Student: The target is a VOC family protein from Actinomycetota. How can a nanobody grip a surface that mixes greasy side chains, charges and exposed loop backbone?

The target reads: MAVRRIMPYHESLDFEATRTFYTRVLGLEEASFGGGYIGFGSGQAQVVFAPPGVEPVLPDMGVDVDSREAVDAAHSEAVRAGHEVIYGPVDEPWGVRRFFVRDPHGVVISVLAHD

The starting nanobody reads: QVQLAESGGGLVQPGGSLRLSCSASGGDSIFYANGWYRQAPGKQRELVASISKAYGGYTNYADSVKGRFTISRDNVEKRVYLEMNNLKPEDTAVYYCNAVTSMDMYWGQGTQVTVSS

Backbone model:
Amino acid sequence: MAVRRIMPYHESLDFEATRTFYTRVLGLEEASFGGGYIGFGSGQAQVVFAPPGVEPVLPDMGVDVDSREAVDAAHSEAVRAGHEVIYGPVDEPWGVRRFFVRDPHGVVISVLAHD
Amino acid sequence: QVQLAESGGGLVQPGGSLRLSCSASGGDSIFYANGWYRQAPGKQRELVASISKAYGGYTNYADSVKGRFTISRDNVEKRVYLEMNNLKPEDTAVYYCNAVTSMDMYWGQGTQVTVSS
Repeated sequence: MAVRRIMPYHESLDFEATRTFYTRVLGLEEASFGGGYIGFGSGQAQVVFAPPGVEPVLPDMGVDVDSREAVDAAHSEAVRAGHEVIYGPVDEPWGVRRFFVRDPHGVVISVLAHD
Repeated sequence: QVQLAESGGGLVQPGGSLRLSCSASGGDSIFYANGWYRQAPGKQRELVASISKAYGGYTNYADSVKGRFTISRDNVEKRVYLEMNNLKPEDTAVYYCNAVTSMDMYWGQGTQVTVSS
């Protein structure tokens, strides 16, 4: 399994204000993330924003891995080690496979791969 | 460009019912999420209900409306509904519909709901 990137997640009620800050102040490029999220990045660095209420539990961060099989392997290890799996693994209609897991510090992680 | 328009607001007695409708026009956008928000005078806008593609299409409700309100979506007609039952004076607010696409968030102009005896 190779991790492509780690992305902090946040909520936004105002995508235009978010876009203006991240593109003008930080000089990041906007990218579509899918699933109603918008993203801003440079190279492998990315931050992601979602509207409120899109997820029953919004992850604190996403871990983008290199394959759907890597998502399933991480899920199997999480179950074997007794970690709380909150959601998935599932194939989402916008072309990612993902599951949510809580780490020992209470951090919610979306482990995902793109098609 | 997507334009959202709410309808169905009005004056109703406590215990009454209303059905809000939100229509979308313009563009050929896929909606990843839709929501209903409300704002009472002097208060912040708050989420009332949402429906999204996550979790195979799930709905979420504010605790204060759970069991009384139902959100639904017609993807063919690009309409979002909020059925509001057993209305209370504290439900009085301007209700806004919301739609989220791949890169944009859209808001309607709002519709007033007033619950008064």

Tutor: It has to pay for the water it displaces, with close packing and well-placed hydrogen bonds. All structures and binding effects here are computed, not measured. Numbering runs sequentially along each chain, without an antibody scheme. Each mutant of the binder is compared with the reference, the best design so far. Initially that is the starting nanobody, which has no reliable pose.

Student: Hypothetically, would changing serine 50 to phenylalanine, serine 52 to asparagine, tyrosine 55 to glutamate and tyrosine 58 to valine, all in CDR2, make predicted binding worse or better?

Tutor: Neither, by prediction. Placement stays uncertain, so no contacts can explain it. The reference stands.

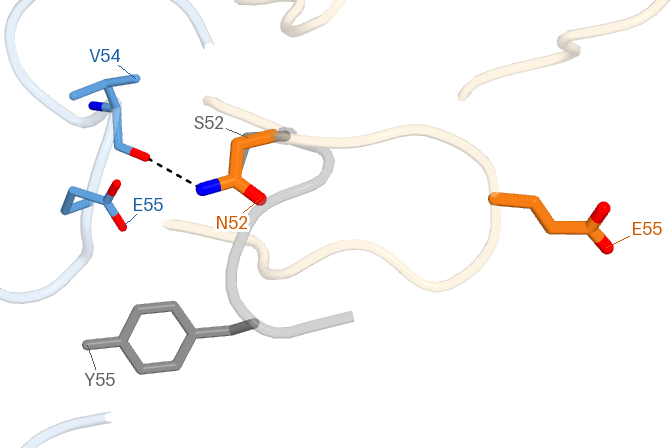
Tyrosine 55 to glutamate and serine 52 to asparagine near target Val54 and Glu55, with the old binder laid onto the new pose (old side chains gray, new orange, target blue). In every panel, a dashed line is a polar contact in that particular model; only those that persist from model to model count as bonds in the text.

Student: Is tyrosine 55 to methionine worth synthesizing alongside, in CDR3, threonine 101 to serine, serine 102 to glutamine and methionine 105 to arginine?

Tutor: No, it is predicted to bind worse. Without a trustworthy pose, the cause is unclear.

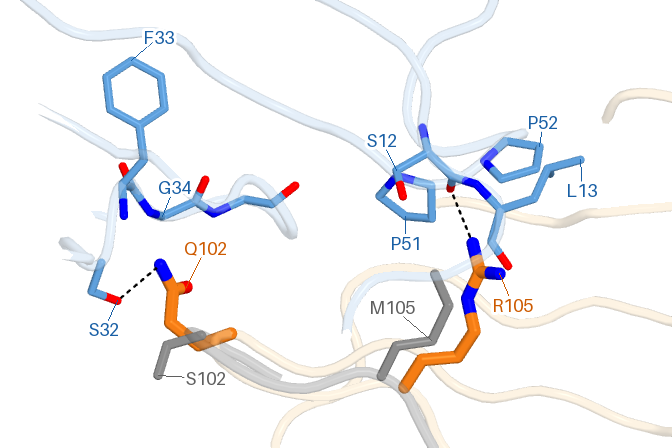
Methionine 105 to arginine and serine 102 to glutamine, with target Leu13, Ser32 and Pro51.

Student: Tell me plainly whether alanine 33 to tyrosine, in CDR1, helps or harms.

Tutor: It helps greatly in the predictions and becomes the reference. A definite pose appears, with Tyr33 against target Pro51, Pro52 and Val54, hydrogen bonding to the Pro52 backbone. Its ring probably covers nonpolar surface that alanine cannot reach.

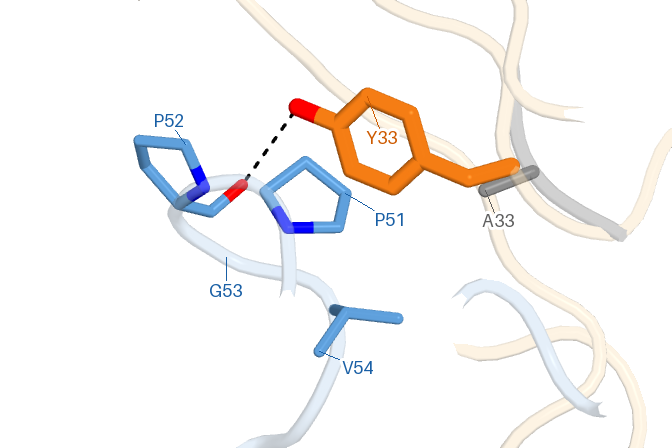
Alanine 33 to tyrosine, with target Pro51, Pro52, Gly53 and Val54.

Student: Binder Ala54 grazes target Val54, Glu55, Tyr87 and Arg98. Does alanine 54 to threonine improve recognition?

Tutor: No, predicted recognition is about the same, so alanine stays. Threonine hydrogen bonds to target Glu55 and the Val54 backbone, and rests against both residues and Trp94. Those bonds may only repay the cost of shedding water.

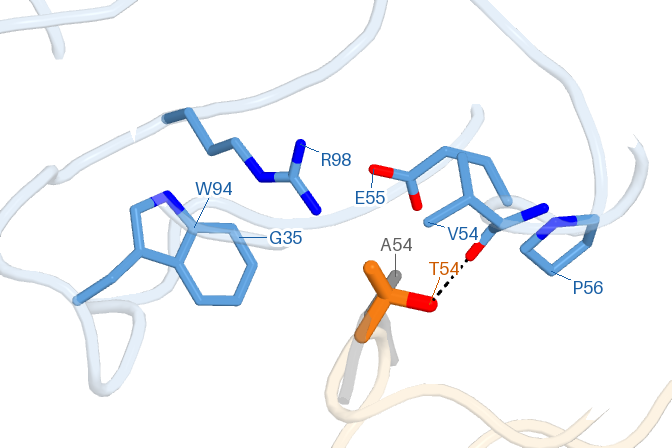
Alanine 54 to threonine, with target Val54, Glu55 and Trp94.

Student: Might a mutant with tyrosine 32 to glycine, tyrosine 33 to aspartate, threonine 101 to proline and aspartate 104 to proline be expected to bind more poorly? Besides Tyr33's contacts, Tyr32 covers target Gly35, Gly36 and Trp94, Thr101 brushes Gly36, and Asp104 pairs with Arg19 near Glu16.

Tutor: Yes, far poorer binding is expected, and the pose dissolves. Losing both rings is a plausible cause, though the prolines could also distort CDR3.

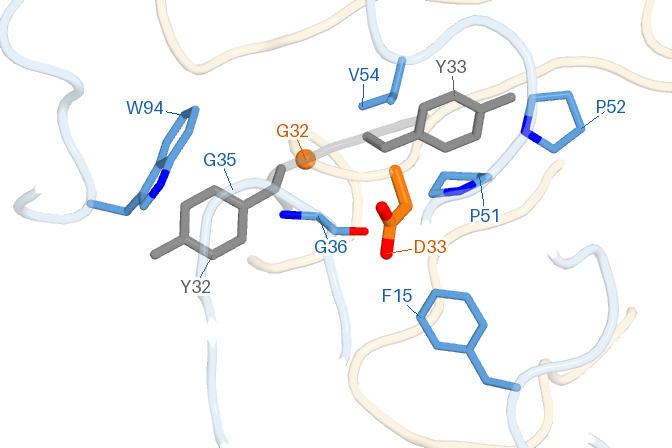
Tyrosine 33 to aspartate and tyrosine 32 to glycine, laid onto the earlier pose, with target Gly35, Gly36, Pro51 and Pro52.

Student: Binder Met105 nestles against target Leu13, Phe15 and Pro51. Would methionine 105 to isoleucine be worse or better?

Tutor: Far worse, the predictions say, with no dependable pose left. Both are hydrophobic, so shape probably matters: methionine is slender and flexible, while isoleucine branches beside the backbone.

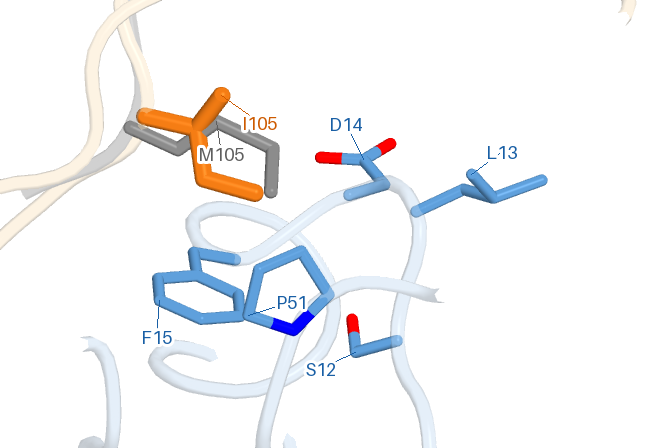
Methionine 105 to isoleucine, with target Leu13, Phe15 and Pro51.

Student: Is aspartate 104 to asparagine worth making? The aspartate forms a salt bridge with target Arg19 but sits near the like-charged Glu16.

Tutor: Probably not; predicted binding looks unchanged, and the reference stays. Asparagine only skims target Phe15 and Arg19. Lost attraction and relieved repulsion may cancel.

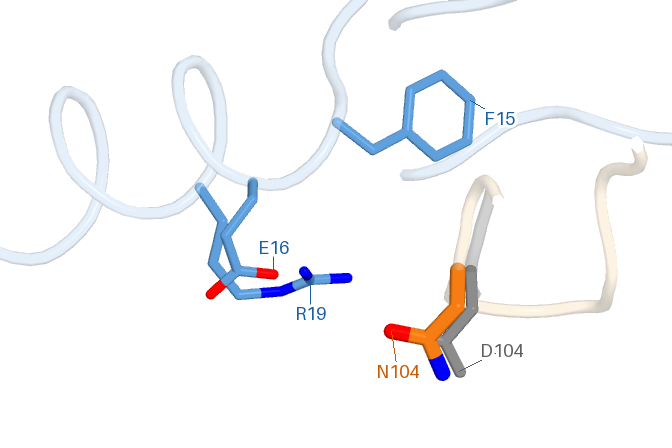
Aspartate 104 to asparagine, with target Phe15, Glu16 and Arg19.

Student: Do tyrosine 32 to threonine, tyrosine 33 to arginine, tyrosine 55 to histidine and tyrosine 58 to valine together help or harm? Beyond the CDR1 contacts, Tyr55 leans on target Pro56 and Tyr87, and Tyr58 on Glu55 and Pro56.

Tutor: They harm predicted binding severely, leaving no settled pose. Much aromatic packing presumably goes, but no single mutation can be blamed.

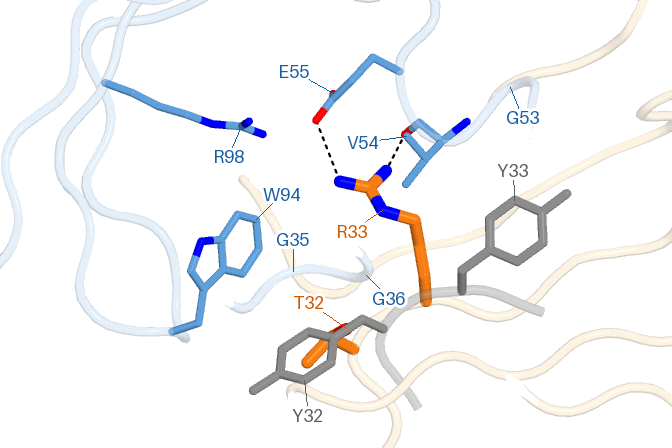
Tyrosine 33 to arginine and tyrosine 32 to threonine, with target Gly35, Gly36, Val54 and Trp94.

Student: Does recognition improve with tyrosine 33 to leucine, alanine 54 to leucine, tyrosine 58 to threonine and serine 102 to threonine? The first three sit as described, and Ser102 lightly touches target Ser32 and Tyr37.

Tutor: No, modelled recognition worsens sharply and placement becomes uncertain. Leucine cannot supply Tyr33's side-chain hydrogen bond, which may be part of the reason.

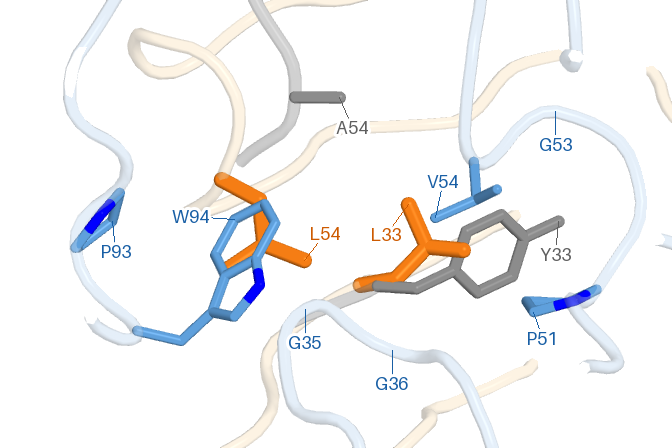
Tyrosine 33 to leucine and alanine 54 to leucine, with target Pro51, Val54 and Trp94.

Student: Might a mutant with serine 50 to asparagine, lysine 53 to isoleucine, alanine 54 to threonine and methionine 103 to glycine be predicted to bind more poorly? Ser50 bonds to target Gly53's backbone, Lys53 grazes Trp94, and Ala54 makes its light contacts. Met103 lies on target Glu30 and Ser32, its backbone bonding to Arg19.

Tutor: No, this mutant is predicted to bind better and becomes the reference. Asn50 keeps the Gly53 bond and adds packing. Ile53 and Thr54 meet target Trp94, and Thr54 also contacts Glu55 and bonds to Val54's backbone. Gly103 retains the Arg19 bond. Isoleucine plausibly suits the tryptophan ring better than lysine, but the credit is shared.

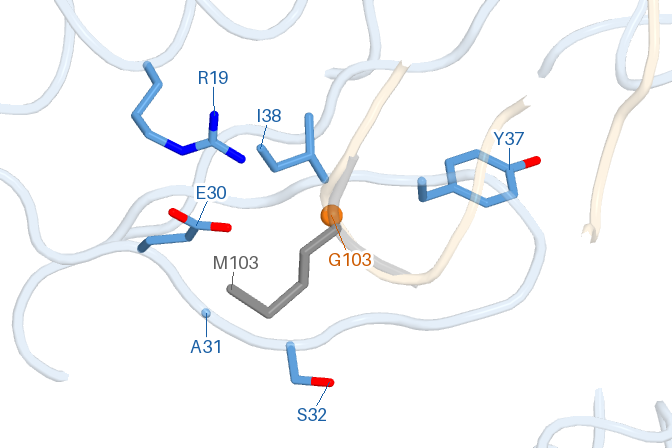
Methionine 103 to glycine, with target Arg19, Glu30 and Ser32.

Student: Asp104 still sits between target Arg19 and Glu16. Would aspartate 104 to asparagine now be worse or better?

Tutor: Neither, as computed, so aspartate stays. Asparagine just brushes target Phe15, Glu16 and Arg19, again suggesting the charge brings little net benefit.

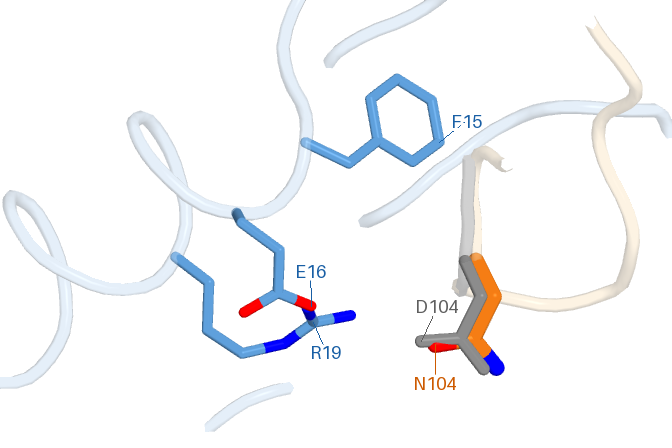
Aspartate 104 to asparagine in the newer reference, with target Phe15, Glu16 and Arg19.

Student: Is serine 29 to lysine worth synthesizing? This CDR1 serine has no lasting target contact.

Tutor: No, predicted binding is far worse. Lysine makes no lasting contact either, yet binder Tyr33 trades its bond to target Pro52 for one to Gly35, and binder Ser52 loses its bond to Val54. The effect seems indirect, and the contacts do not reveal its origin.

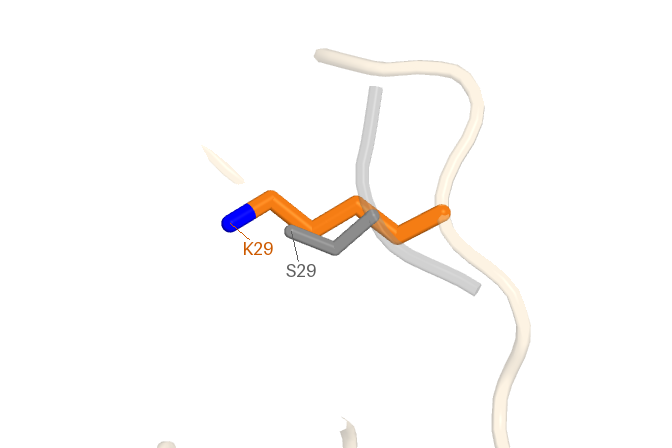
Serine 29 to lysine, with no target residue close enough to draw.

Student: Plainly, do serine 52 to alanine, threonine 54 to valine, tyrosine 55 to aspartate and tyrosine 58 to threonine help or harm? The first two bond to target Val54's backbone, and the tyrosines flank Pro56.

Tutor: They do great harm in the model. Binder Val54 reaches target Pro93 and Trp94, but the other three lose steady contact, and Tyr33's bond to Pro52 goes too. Stripping hydroxyls and rings together probably lets CDR2 slip.

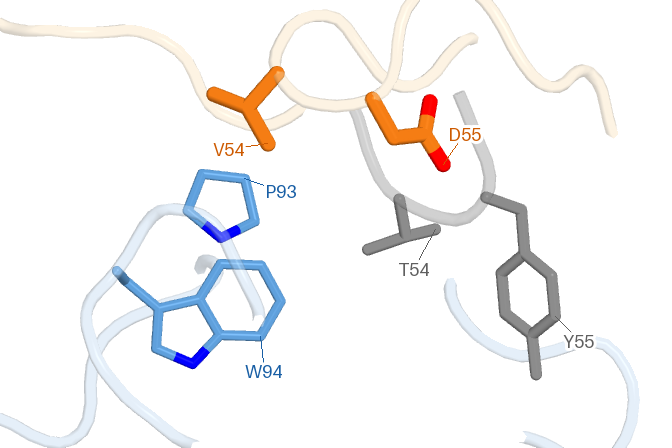
Threonine 54 to valine and tyrosine 55 to aspartate, the old binder laid onto the new pose, with target Pro93 and Trp94.

Student: Do tyrosine 33 to phenylalanine, threonine 54 to arginine and tyrosine 58 to valine improve recognition? All three currently touch the target loop from Pro51 to Pro56.

Tutor: No, predicted recognition falls steeply, with no credible pose. The missing hydroxyl at 33, arginine's bulk or the lost ring at 58 could each contribute.

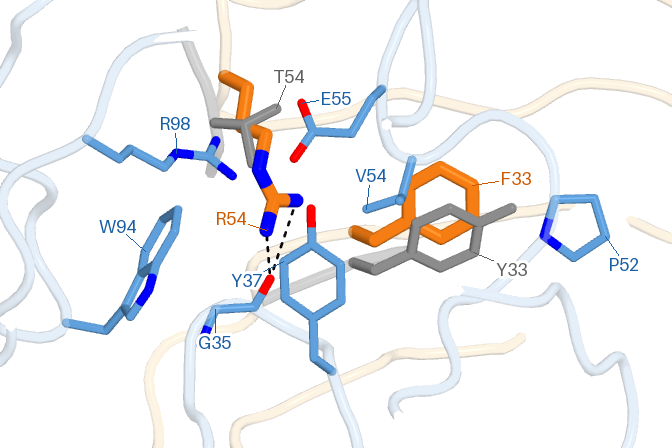
Threonine 54 to arginine and tyrosine 33 to phenylalanine, with target Pro52, Val54, Glu55 and Arg98.

Student: Might a mutant with tyrosine 33 to leucine, isoleucine 53 to tryptophan, tyrosine 55 to phenylalanine and valine 100 to methionine be expected to bind more poorly? The first three touch that loop, target Trp94 and Tyr87; Val100 fits against target Phe15, Gly36 and Pro51.

Tutor: Yes, much poorer binding is expected, and the pose is lost. Tyr33 is gone again, and the larger residues may crowd the interface.

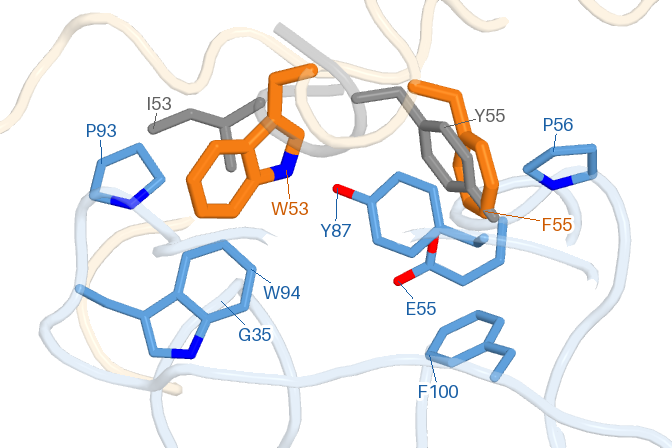
Tyrosine 55 to phenylalanine and isoleucine 53 to tryptophan, with target Pro56, Tyr87 and Trp94.

Student: Would asparagine 50 to serine, tyrosine 55 to glycine and aspartate 104 to asparagine be worse or better? They currently engage target Gly53, Pro56 with Tyr87, and Arg19, respectively.

Tutor: Better, by prediction, and all are kept. Ser50 holds the Gly53 bond, Asn104 makes only light contact, and Gly55's backbone bonds to target Tyr87 and Glu92. Binder Thr54 gains Tyr87 packing and a Glu55 bond, while it and Tyr32 leave Trp94. Glycine may let the loop approach more closely, though no mutant isolates it.

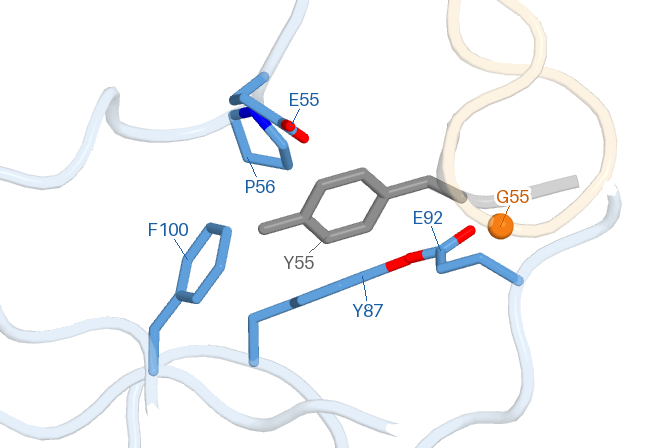
Tyrosine 55 to glycine, with target Pro56, Tyr87 and Glu92.

Student: Which design is best overall?

Tutor: That last one, predicted to bind far better than the start, with a confident interface: QVQLAESGGGLVQPGGSLRLSCSASGGDSIFYYNGWYRQAPGKQRELVASISITGGGYTNYADSVKGRFTISRDNVEKRVYLEMNNLKPEDTAVYYCNAVTSGNMYWGQGTQVTVSS

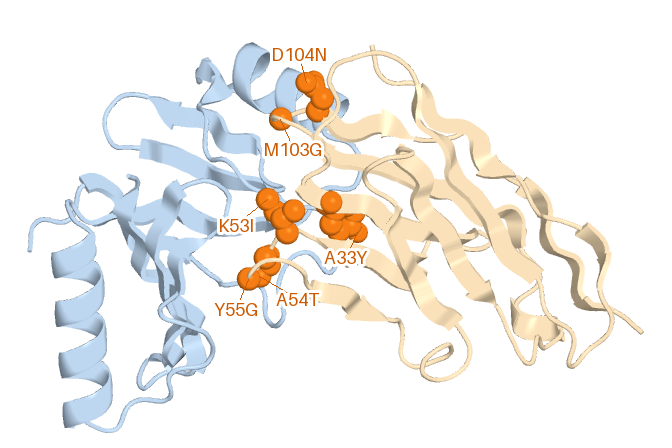
The final complex, target pale blue and binder pale orange, with side chains that differ from the start as orange spheres.

Student: So what does this target want?

Tutor: The predictions favor a binder that clasps the target's Pro51 to Pro56 loop. Tyr33 offers a ring and a hydrogen bond, Ser50, Ser52 and Thr54 offer small polar groups to the loop's backbone, and Tyr58 adds packing. On the target's Leu13 and Phe15 patch they favor flexible Met105, supported by Val100 and framework Tyr37 and Trp107. Binder Tyr32 covers target Gly35 and Gly36. Hydrophobic Ile53 by target Trp94, and glycines at 55 and 103, are supported only in combination, and position 104 takes aspartate or asparagine.

They disfavor isoleucine at 105 and lysine at 29. Every mutant replacing Tyr33 or Tyr58 in a well-posed design also fares far worse, though always alongside other mutations.